Target, Golgi resident protein GCP60-like from Entelegynae spiders: MAATVNGVVDSEENCSKNDICDTESVTCNSLNSSISCNGLGDEFSVSWGFNINELFALATTFLKEKEGKAFHISYKDKLSLVAFTQQVLHGKYVEEKAPPLGYLDVIGRDRRQAWQALGDMSEKDAKKGFINLLNSICPLFRPFVLAHKCHLEELERKRKEEEEMKRLEEEEERRMLLEEEKLKLEEEEKQRLEKERQKQSHQ
Starting binder, a nanobody (each chain is numbered sequentially): QVQLQESGGGLVQAGGSLRLSCAVSGITISNYFLYWYRQAPGKQRELVAIIKLDGSTEYADSAKGRFTISRDNTKNTVYLQMDNLKPEDTAVYYCNADDLLSEYWGQGTQVTVSS

The structures here, and every verdict on binding, are computed by a structure prediction model and its view of the interface; nothing has been measured.

Variant 1: F33L/D98I

Problem: The starting design is the current lead. One variant replaces Phe33 in CDR1 with leucine and Asp98 in CDR3 with isoleucine. How does the pair fare?

Solution: The predicted effect is strongly negative, so the current lead stays. In the lead, the binder's Phe33 packs against the target's Tyr75 and Ile107, while Asp98 touches Ile107 and forms a salt bridge with Arg111. The model cannot place the variant reliably, so its new contacts are unknown. Isoleucine has no charge to offer Arg111, which probably contributes.

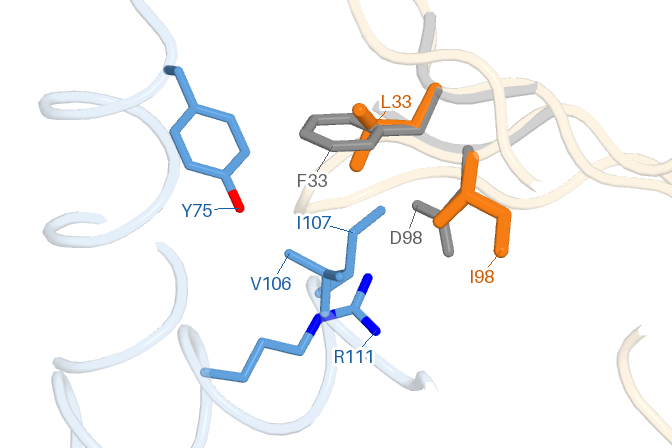
Close-up of F33L/D98I laid onto the earlier design's pose, with old side chains gray, new ones orange and the target's Tyr75, Val106, Ile107 and Arg111 blue. In every panel, a dashed line is a polar contact in that particular model; the text follows the consensus of the predictions, so the two can differ.

Variant 2: F33L/Y59L

Problem: Here leucine replaces two aromatic residues, Phe33 in CDR1 and Tyr59 in CDR2. Can the interface do without both rings?

Solution: Strongly negative is the predicted effect, and the lead is unchanged. Phe33 lies on the target's Tyr75 and Ile107; Tyr59 makes only slight contact with Leu104. No trustworthy pose emerges for the variant. Leucine is smaller and lacks a ring, so it may cover Tyr75 and Ile107 less well, though the two substitutions cannot be separated.

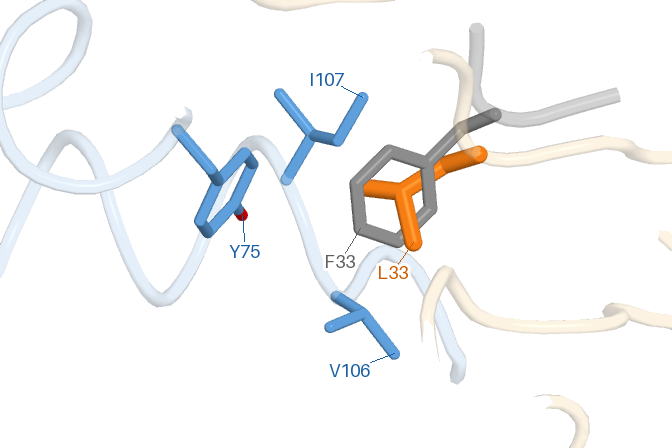
Close-up of F33L beside the target's Tyr75, Val106 and Ile107.

Variant 3: F33Y/L100F

Problem: Phe33 gains a hydroxyl as tyrosine, and Leu100 in CDR3 becomes the aromatic phenylalanine. What does the model make of it?

Solution: The predicted effect is negative, and strongly so; the current lead is kept. The binder's Leu100 reaches Tyr75, Lys78, Leu79, Ile107 and Arg111 of the target, and its backbone hydrogen-bonds to Arg111. Phe33 shares Tyr75 and Ile107. With the variant's position uncertain, the contacts do not show which substitution does the harm.

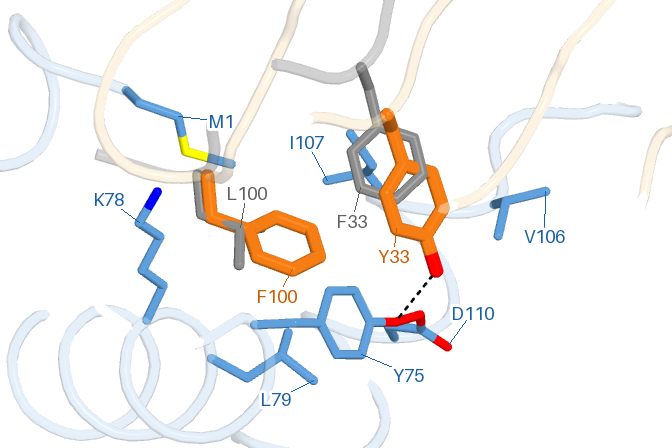
Close-up of F33Y/L100F with the target's Met1, Tyr75, Lys78, Leu79, Val106, Ile107 and Asp110.

Variant 4: F33P/K52H

Problem: Proline takes the place of Phe33 in CDR1, and histidine that of Lys52 in CDR2. Does the design tolerate this?

Solution: No: the predicted effect is strongly negative, and the lead stands. Lys52 only brushes the target's Val106, whereas Phe33 packs on Tyr75 and Ile107. The variant yields no pose clear enough to read. Losing an aromatic side chain from the Tyr75 and Ile107 contact is a likely part of the cost, but K52H is not tested alone.

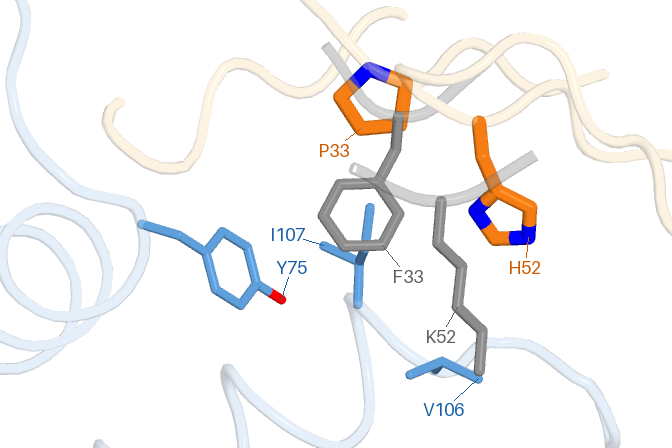
Close-up of F33P/K52H near the target's Tyr75, Val106 and Ile107.

Variant 5: L53I/E58L

Problem: Both substitutions fall in CDR2. Leu53 becomes its isomer isoleucine, and the acidic Glu58 becomes leucine. Which way does the prediction go?

Solution: The predicted effect is plainly negative, without being among the most severe, and the lead does not change. Both residues sit at the edge of the interface: Leu53 grazes the target's Tyr75, and Glu58 grazes Leu104 and Val106. The model is unsure where the variant sits, and such light contacts do not explain the loss.

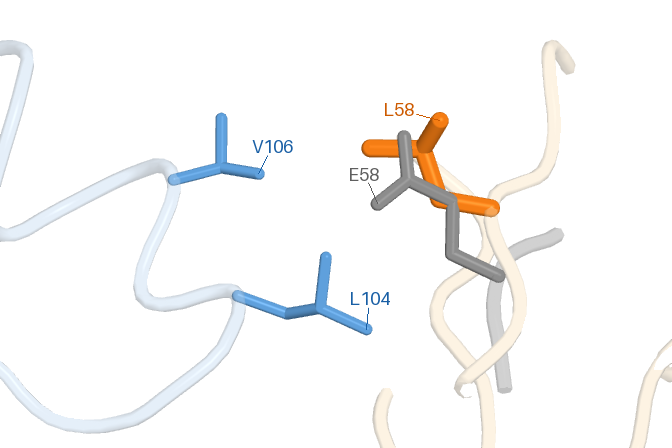
Close-up of E58L by the target's Leu104 and Val106.

Variant 6: D54S/S102T

Problem: Asp54 in CDR2 gives up its charge to become serine, while Ser102 in CDR3 gains a methyl group as threonine. Is this a small matter?

Solution: Not to the model, which gives a plainly negative predicted effect; the current lead remains. Asp54 has no lasting contact with the target, and Ser102 rests against the target's Glu67. Since the variant's pose is unclear, the old contacts offer no firm reason for the result.

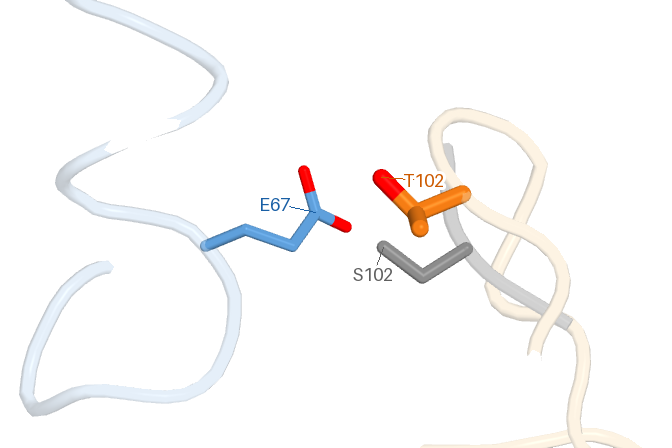
Close-up of S102T at the target's Glu67.

Variant 7: I27L/D99L

Problem: Two leucines come in, one for Ile27 in CDR1 and one for Asp99 in CDR3. The first is a near match, the second removes a charge. What follows?

Solution: A strongly negative predicted effect follows, and the lead is retained. Ile27 packs on the target's Gly68, and Asp99 holds a salt bridge with Lys78. The variant's contacts cannot be read with confidence. An uncharged leucine cannot pair with Lys78, which plausibly accounts for some of the damage.

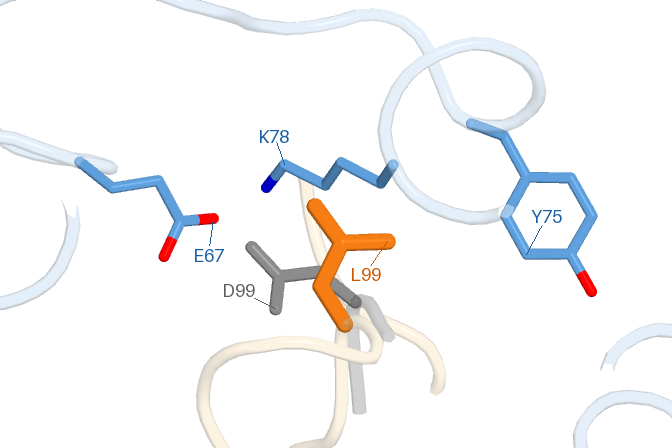
Close-up of D99L with the target's Glu67, Tyr75 and Lys78.

Variant 8: F33Y/L101Q

Problem: Polar groups enter at two places, with tyrosine for Phe33 in CDR1 and glutamine for Leu101 in CDR3. Does added polarity help?

Solution: The predicted effect is strongly negative, leaving the current lead in place. Phe33 meets the target's Tyr75 and Ile107, and Leu101 lies along Lys78. Placement of the variant is again doubtful. The tyrosine hydroxyl may be poorly suited to the nonpolar Ile107, but glutamine could equally be at fault.

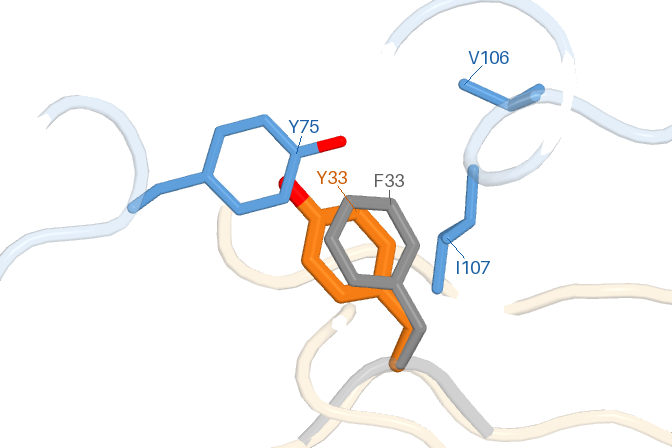
Close-up of F33Y, laid onto the earlier design's pose, with the target's Tyr75, Val106 and Ile107.

Variant 9: F33S/D98I

Problem: Phe33 shrinks to serine, and Asp98 becomes the uncharged isoleucine. What does the model predict?

Solution: It predicts a strongly negative effect, so nothing is carried forward. Phe33 supplies packing on the target's Tyr75 and Ile107; Asp98 supplies a salt bridge to Arg111 and a contact with Ile107. The variant lacks a dependable pose. Serine is too small to replace the phenylalanine surface, and isoleucine cannot replace the charge, so both may contribute.

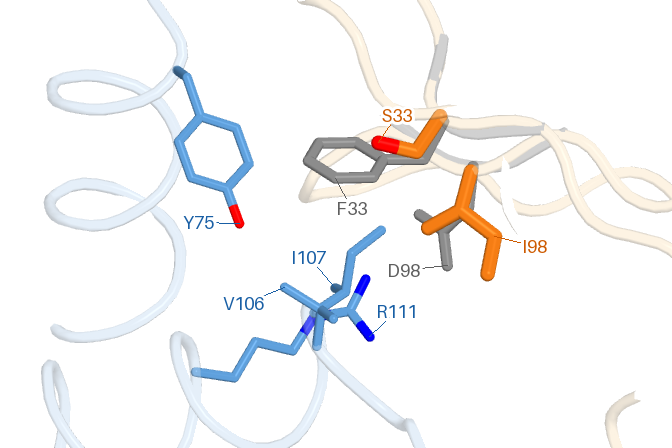
Close-up of F33S/D98I, laid onto the earlier design's pose, with the target's Tyr75, Val106, Ile107 and Arg111.

Variant 10: G26R/F33L

Problem: In CDR1, Gly26 acquires the long, positive side chain of arginine as Phe33 becomes leucine. Is the exchange worthwhile?

Solution: The predicted effect is strongly negative, and the lead survives. Gly26 comes only marginally near the target's Gly68, while Phe33 packs on Tyr75 and Ile107. The model gives no clear picture of the new interface. Leucine's smaller, ringless side chain may again fall short, but arginine's share is unknown.

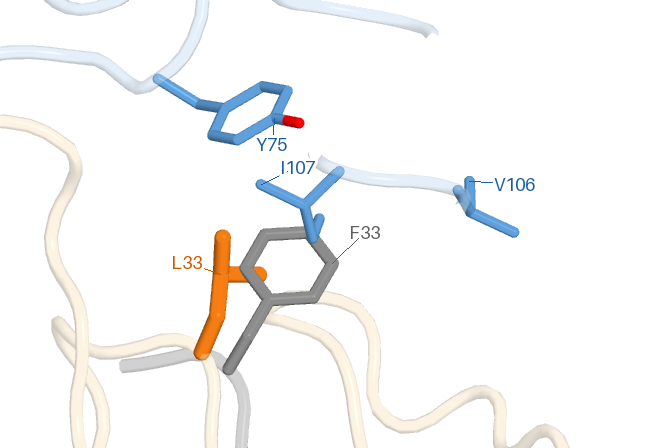
Close-up of F33L next to the target's Tyr75, Val106 and Ile107.

Variant 11: D98W/L100W

Problem: Two tryptophans enter CDR3, replacing Asp98 and Leu100. Do large aromatic side chains improve the fit?

Solution: As a pair they do not: the predicted effect is strongly negative and the lead holds. Asp98 bridges to the target's Arg111 and touches Ile107. Leu100 packs on Tyr75, Lys78, Leu79, Ile107 and Arg111. The variant's arrangement is unresolved. Tryptophan has no negative charge for Arg111, a probable cost at position 98; the effect at position 100 is not isolated.

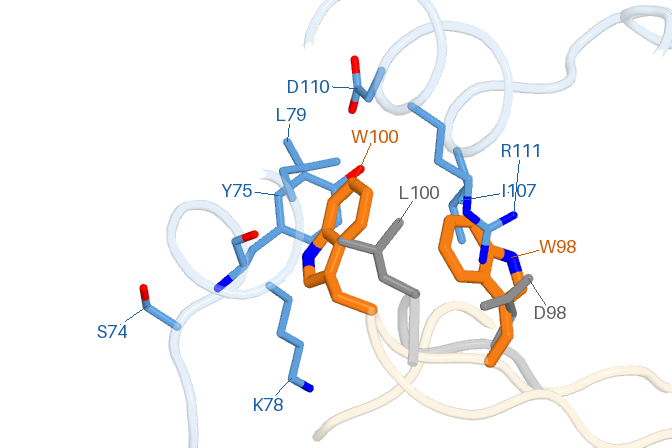
Close-up of D98W/L100W, laid onto the earlier design's pose, with the target's Ser74, Tyr75, Lys78, Leu79, Ile107, Asp110 and Arg111.

Variant 12: G26N/Y104F

Problem: Asparagine replaces Gly26 in CDR1, and Tyr104 in CDR3 loses its hydroxyl to become phenylalanine. What is the result?

Solution: The predicted effect is positive, and this variant becomes the current lead. Tyr104 both packs on and hydrogen-bonds to the target's Glu67. Phe104 gives up the hydrogen bond but packs on Glu67 and Gly68. Asn26, like Gly26, only skims Gly68, and the binder's Leu101 gains contact with Leu63. The extra packing may outweigh the lost bond, though neither substitution is tested alone.

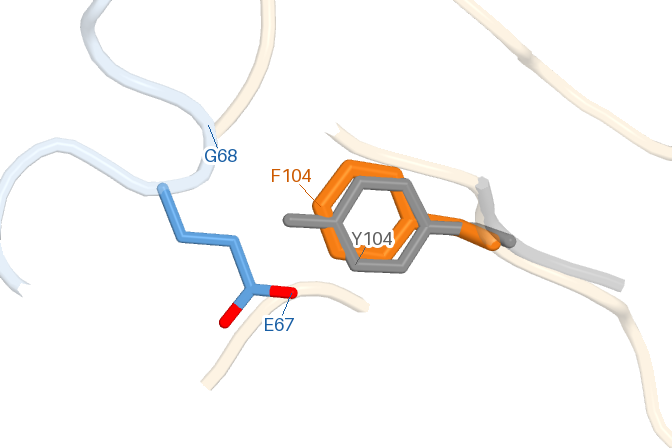
Close-up of Y104F with the target's Glu67 and Gly68.

Variant 13: L53V/D98W

Problem: Starting from the new lead, Leu53 in CDR2 is trimmed to valine and Asp98 in CDR3 becomes tryptophan. Does the gain last?

Solution: The predicted effect is strongly negative, so the lead keeps Leu53 and Asp98. Leu53 now packs on the target's Tyr75, and Asp98 still joins Arg111 through a salt bridge while touching Ile107. No reliable pose is available for the variant. Loss of the charge facing Arg111 is a reasonable suspect, with L53V a possible accomplice.

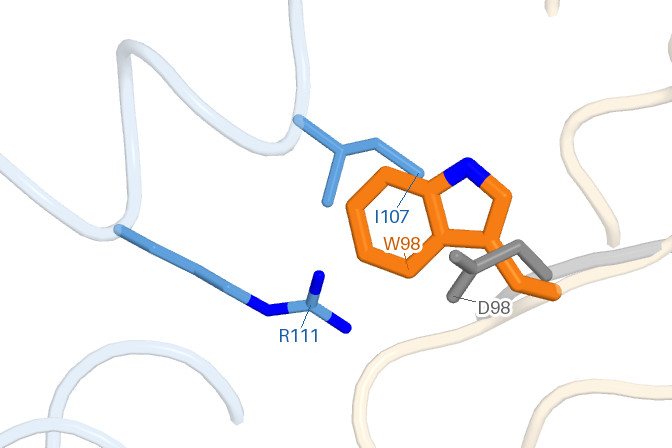
Close-up of D98W, laid onto the earlier design's pose, with the target's Ile107 and Arg111.

Variant 14: L100G/S102E

Problem: Within CDR3, Leu100 loses its whole side chain as glycine, and Ser102 becomes the longer, acidic glutamate. Gain or loss?

Solution: A gain: the predicted effect is positive, and the variant becomes the current lead. Leu100's broad packing disappears, but Gly100 keeps the backbone hydrogen bond to the target's Arg111. Glu102 retains the side-chain hydrogen bond to the backbone of Gly68 and adds packing on Glu67. Asp99 now packs on Lys78, while Ile50 loses Leu104. These contacts do not fully explain the gain, since Glu102 and Glu67 carry like charges.

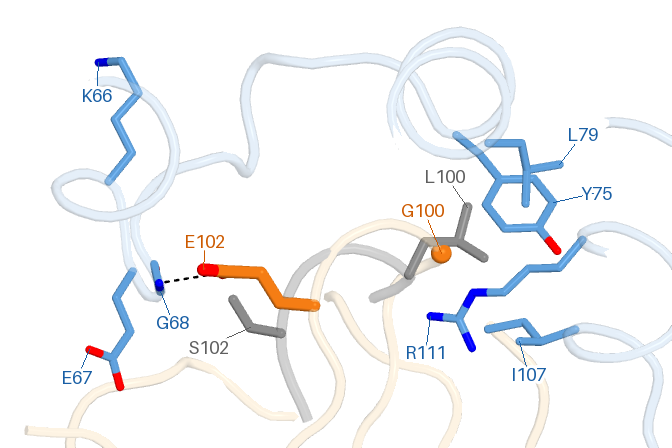
Close-up of L100G/S102E with the target's Lys66, Glu67, Gly68, Tyr75, Leu79, Ile107 and Arg111.

Variant 15: I27E/Y32L

Problem: Two CDR1 residues change character: Ile27 becomes the charged glutamate, and Tyr32 the nonpolar leucine. How does the lead respond?

Solution: Badly, with a strongly negative predicted effect; the substitutions are dropped. Ile27 packs on the target's Gly68, which Tyr32 scarcely meets. The variant cannot be positioned with confidence. A charged side chain may suit the packing role of Ile27 poorly, but Y32L changes at the same time.

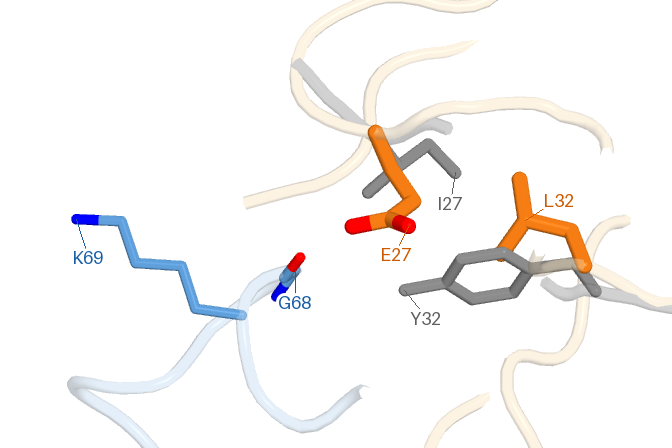
Close-up of I27E/Y32L, laid onto the earlier design's pose, with the target's Gly68 and Lys69.

Variant 16: D99N/F104Y

Problem: In CDR3, Asp99 becomes its neutral relative asparagine, and Phe104 returns to tyrosine. Are such modest changes harmless?

Solution: The predicted effect is strongly negative, and the lead is untouched. Asp99 packs on the target's Lys78 and forms a salt bridge with it; Phe104 packs on Glu67. The variant's contacts stay undefined. Asparagine is close in size but uncharged, so the lost salt bridge is a likely contributor.

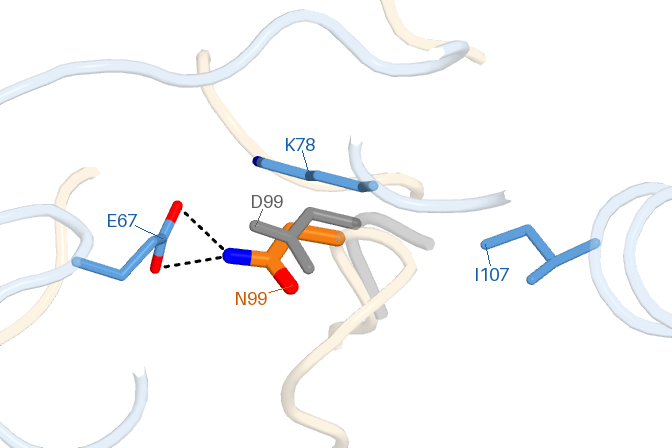
Close-up of D99N with the target's Glu67, Lys78 and Ile107.

Variant 17: F33Y/D98E

Problem: Each substitution is conservative: Phe33 keeps its ring as tyrosine, and Asp98 keeps its charge as glutamate. Is similarity enough?

Solution: It is not, for the predicted effect is strongly negative and the lead stays. Phe33 packs on the target's Tyr75 and Ile107, and Asp98 pairs with Arg111 beside Ile107. The model finds no secure placement. Glutamate's extra length or tyrosine's hydroxyl may be unwelcome; the contacts cannot say which.

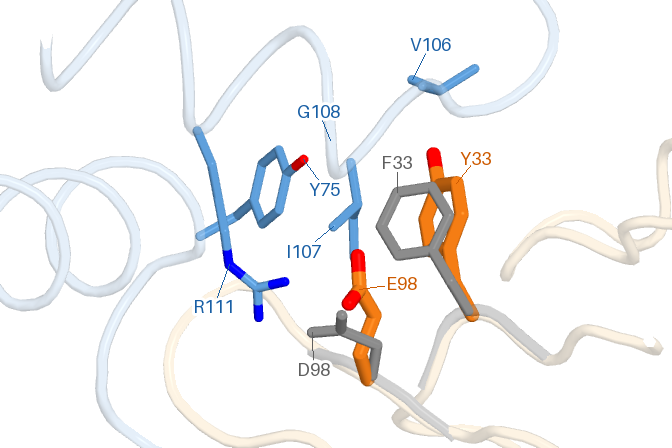
Close-up of F33Y/D98E, laid onto the earlier design's pose, with the target's Tyr75, Val106, Ile107, Gly108 and Arg111.

Variant 18: Y35L/G100Y

Problem: Tyr35 in CDR1 becomes leucine, and Gly100 in CDR3 becomes tyrosine. What happens when an aromatic side chain leaves one position and enters another?

Solution: The predicted effect is strongly positive, and the variant becomes the current lead. Leu35 preserves the packing on the target's Ile107. Tyr100 packs on Tyr75, Leu79, Ile107 and Asp110, hydrogen-bonds to Asp110, and keeps the backbone bond to Arg111. The pose shifts: Asn31's backbone bonds to Tyr75 and Leu101 reaches Val82, while Phe33 loses Tyr75. Tyrosine's large, partly polar side chain probably helps, although Y35L is not separated from it.

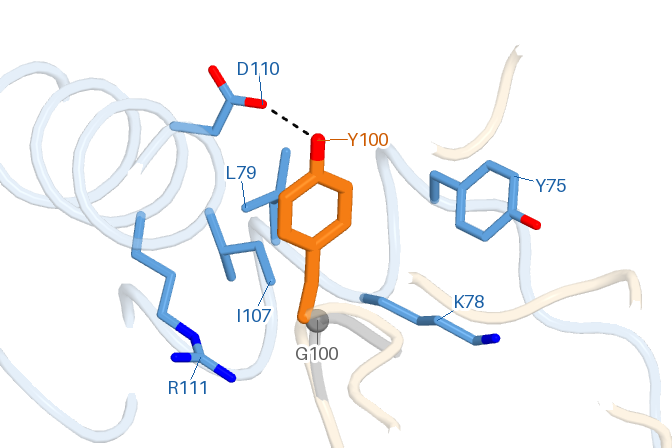
Close-up of G100Y with the target's Tyr75, Lys78, Leu79, Ile107, Asp110 and Arg111.

What this target wants from a binder

The best design overall is the last lead, which carries G26N, Y35L, L100Y, S102E and Y104F relative to the start: QVQLQESGGGLVQAGGSLRLSCAVSNITISNYFLLWYRQAPGKQRELVAIIKLDGSTEYADSAKGRFTISRDNTKNTVYLQMDNLKPEDTAVYYCNADDYLEEFWGQGTQVTVSS

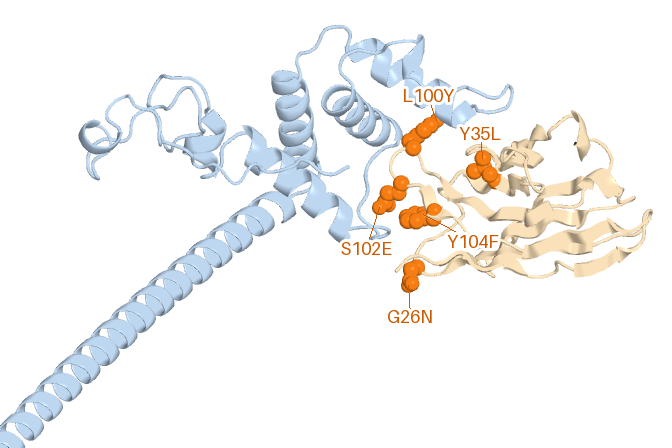
The whole final complex, with the target pale blue, the binder pale orange and the side chains that differ from the start shown as orange spheres.

The predictions favor a nonpolar centre flanked by acidic residues. At position 33, keep phenylalanine: leucine, tyrosine, proline and serine all appear in strongly negative variants, though always with a partner. Leucine at 35 is compatible with packing on the target's Ile107.

In CDR3, keep aspartate at 98 and 99, facing the target's Arg111 and Lys78. Every variant altering either is strongly negative, including the one with glutamate at 98, so charge alone may not suffice. Position 100 depends on its surroundings. Phenylalanine and tryptophan appear in losing pairs, glycine in a winning one, and tyrosine in the strongest gain.

Glutamate at 102 and phenylalanine at 104 accompany gains near Glu67 and Gly68, while threonine at 102 and a return to tyrosine at 104 accompany losses. Around the edge, the predictions favor keeping Ile27, Leu53 and Leu101. Avoid trading the aspartates for neutral residues, or Phe33 for anything tried here. Because substitutions come in pairs, each of these lessons is a lead to test singly, not a settled rule.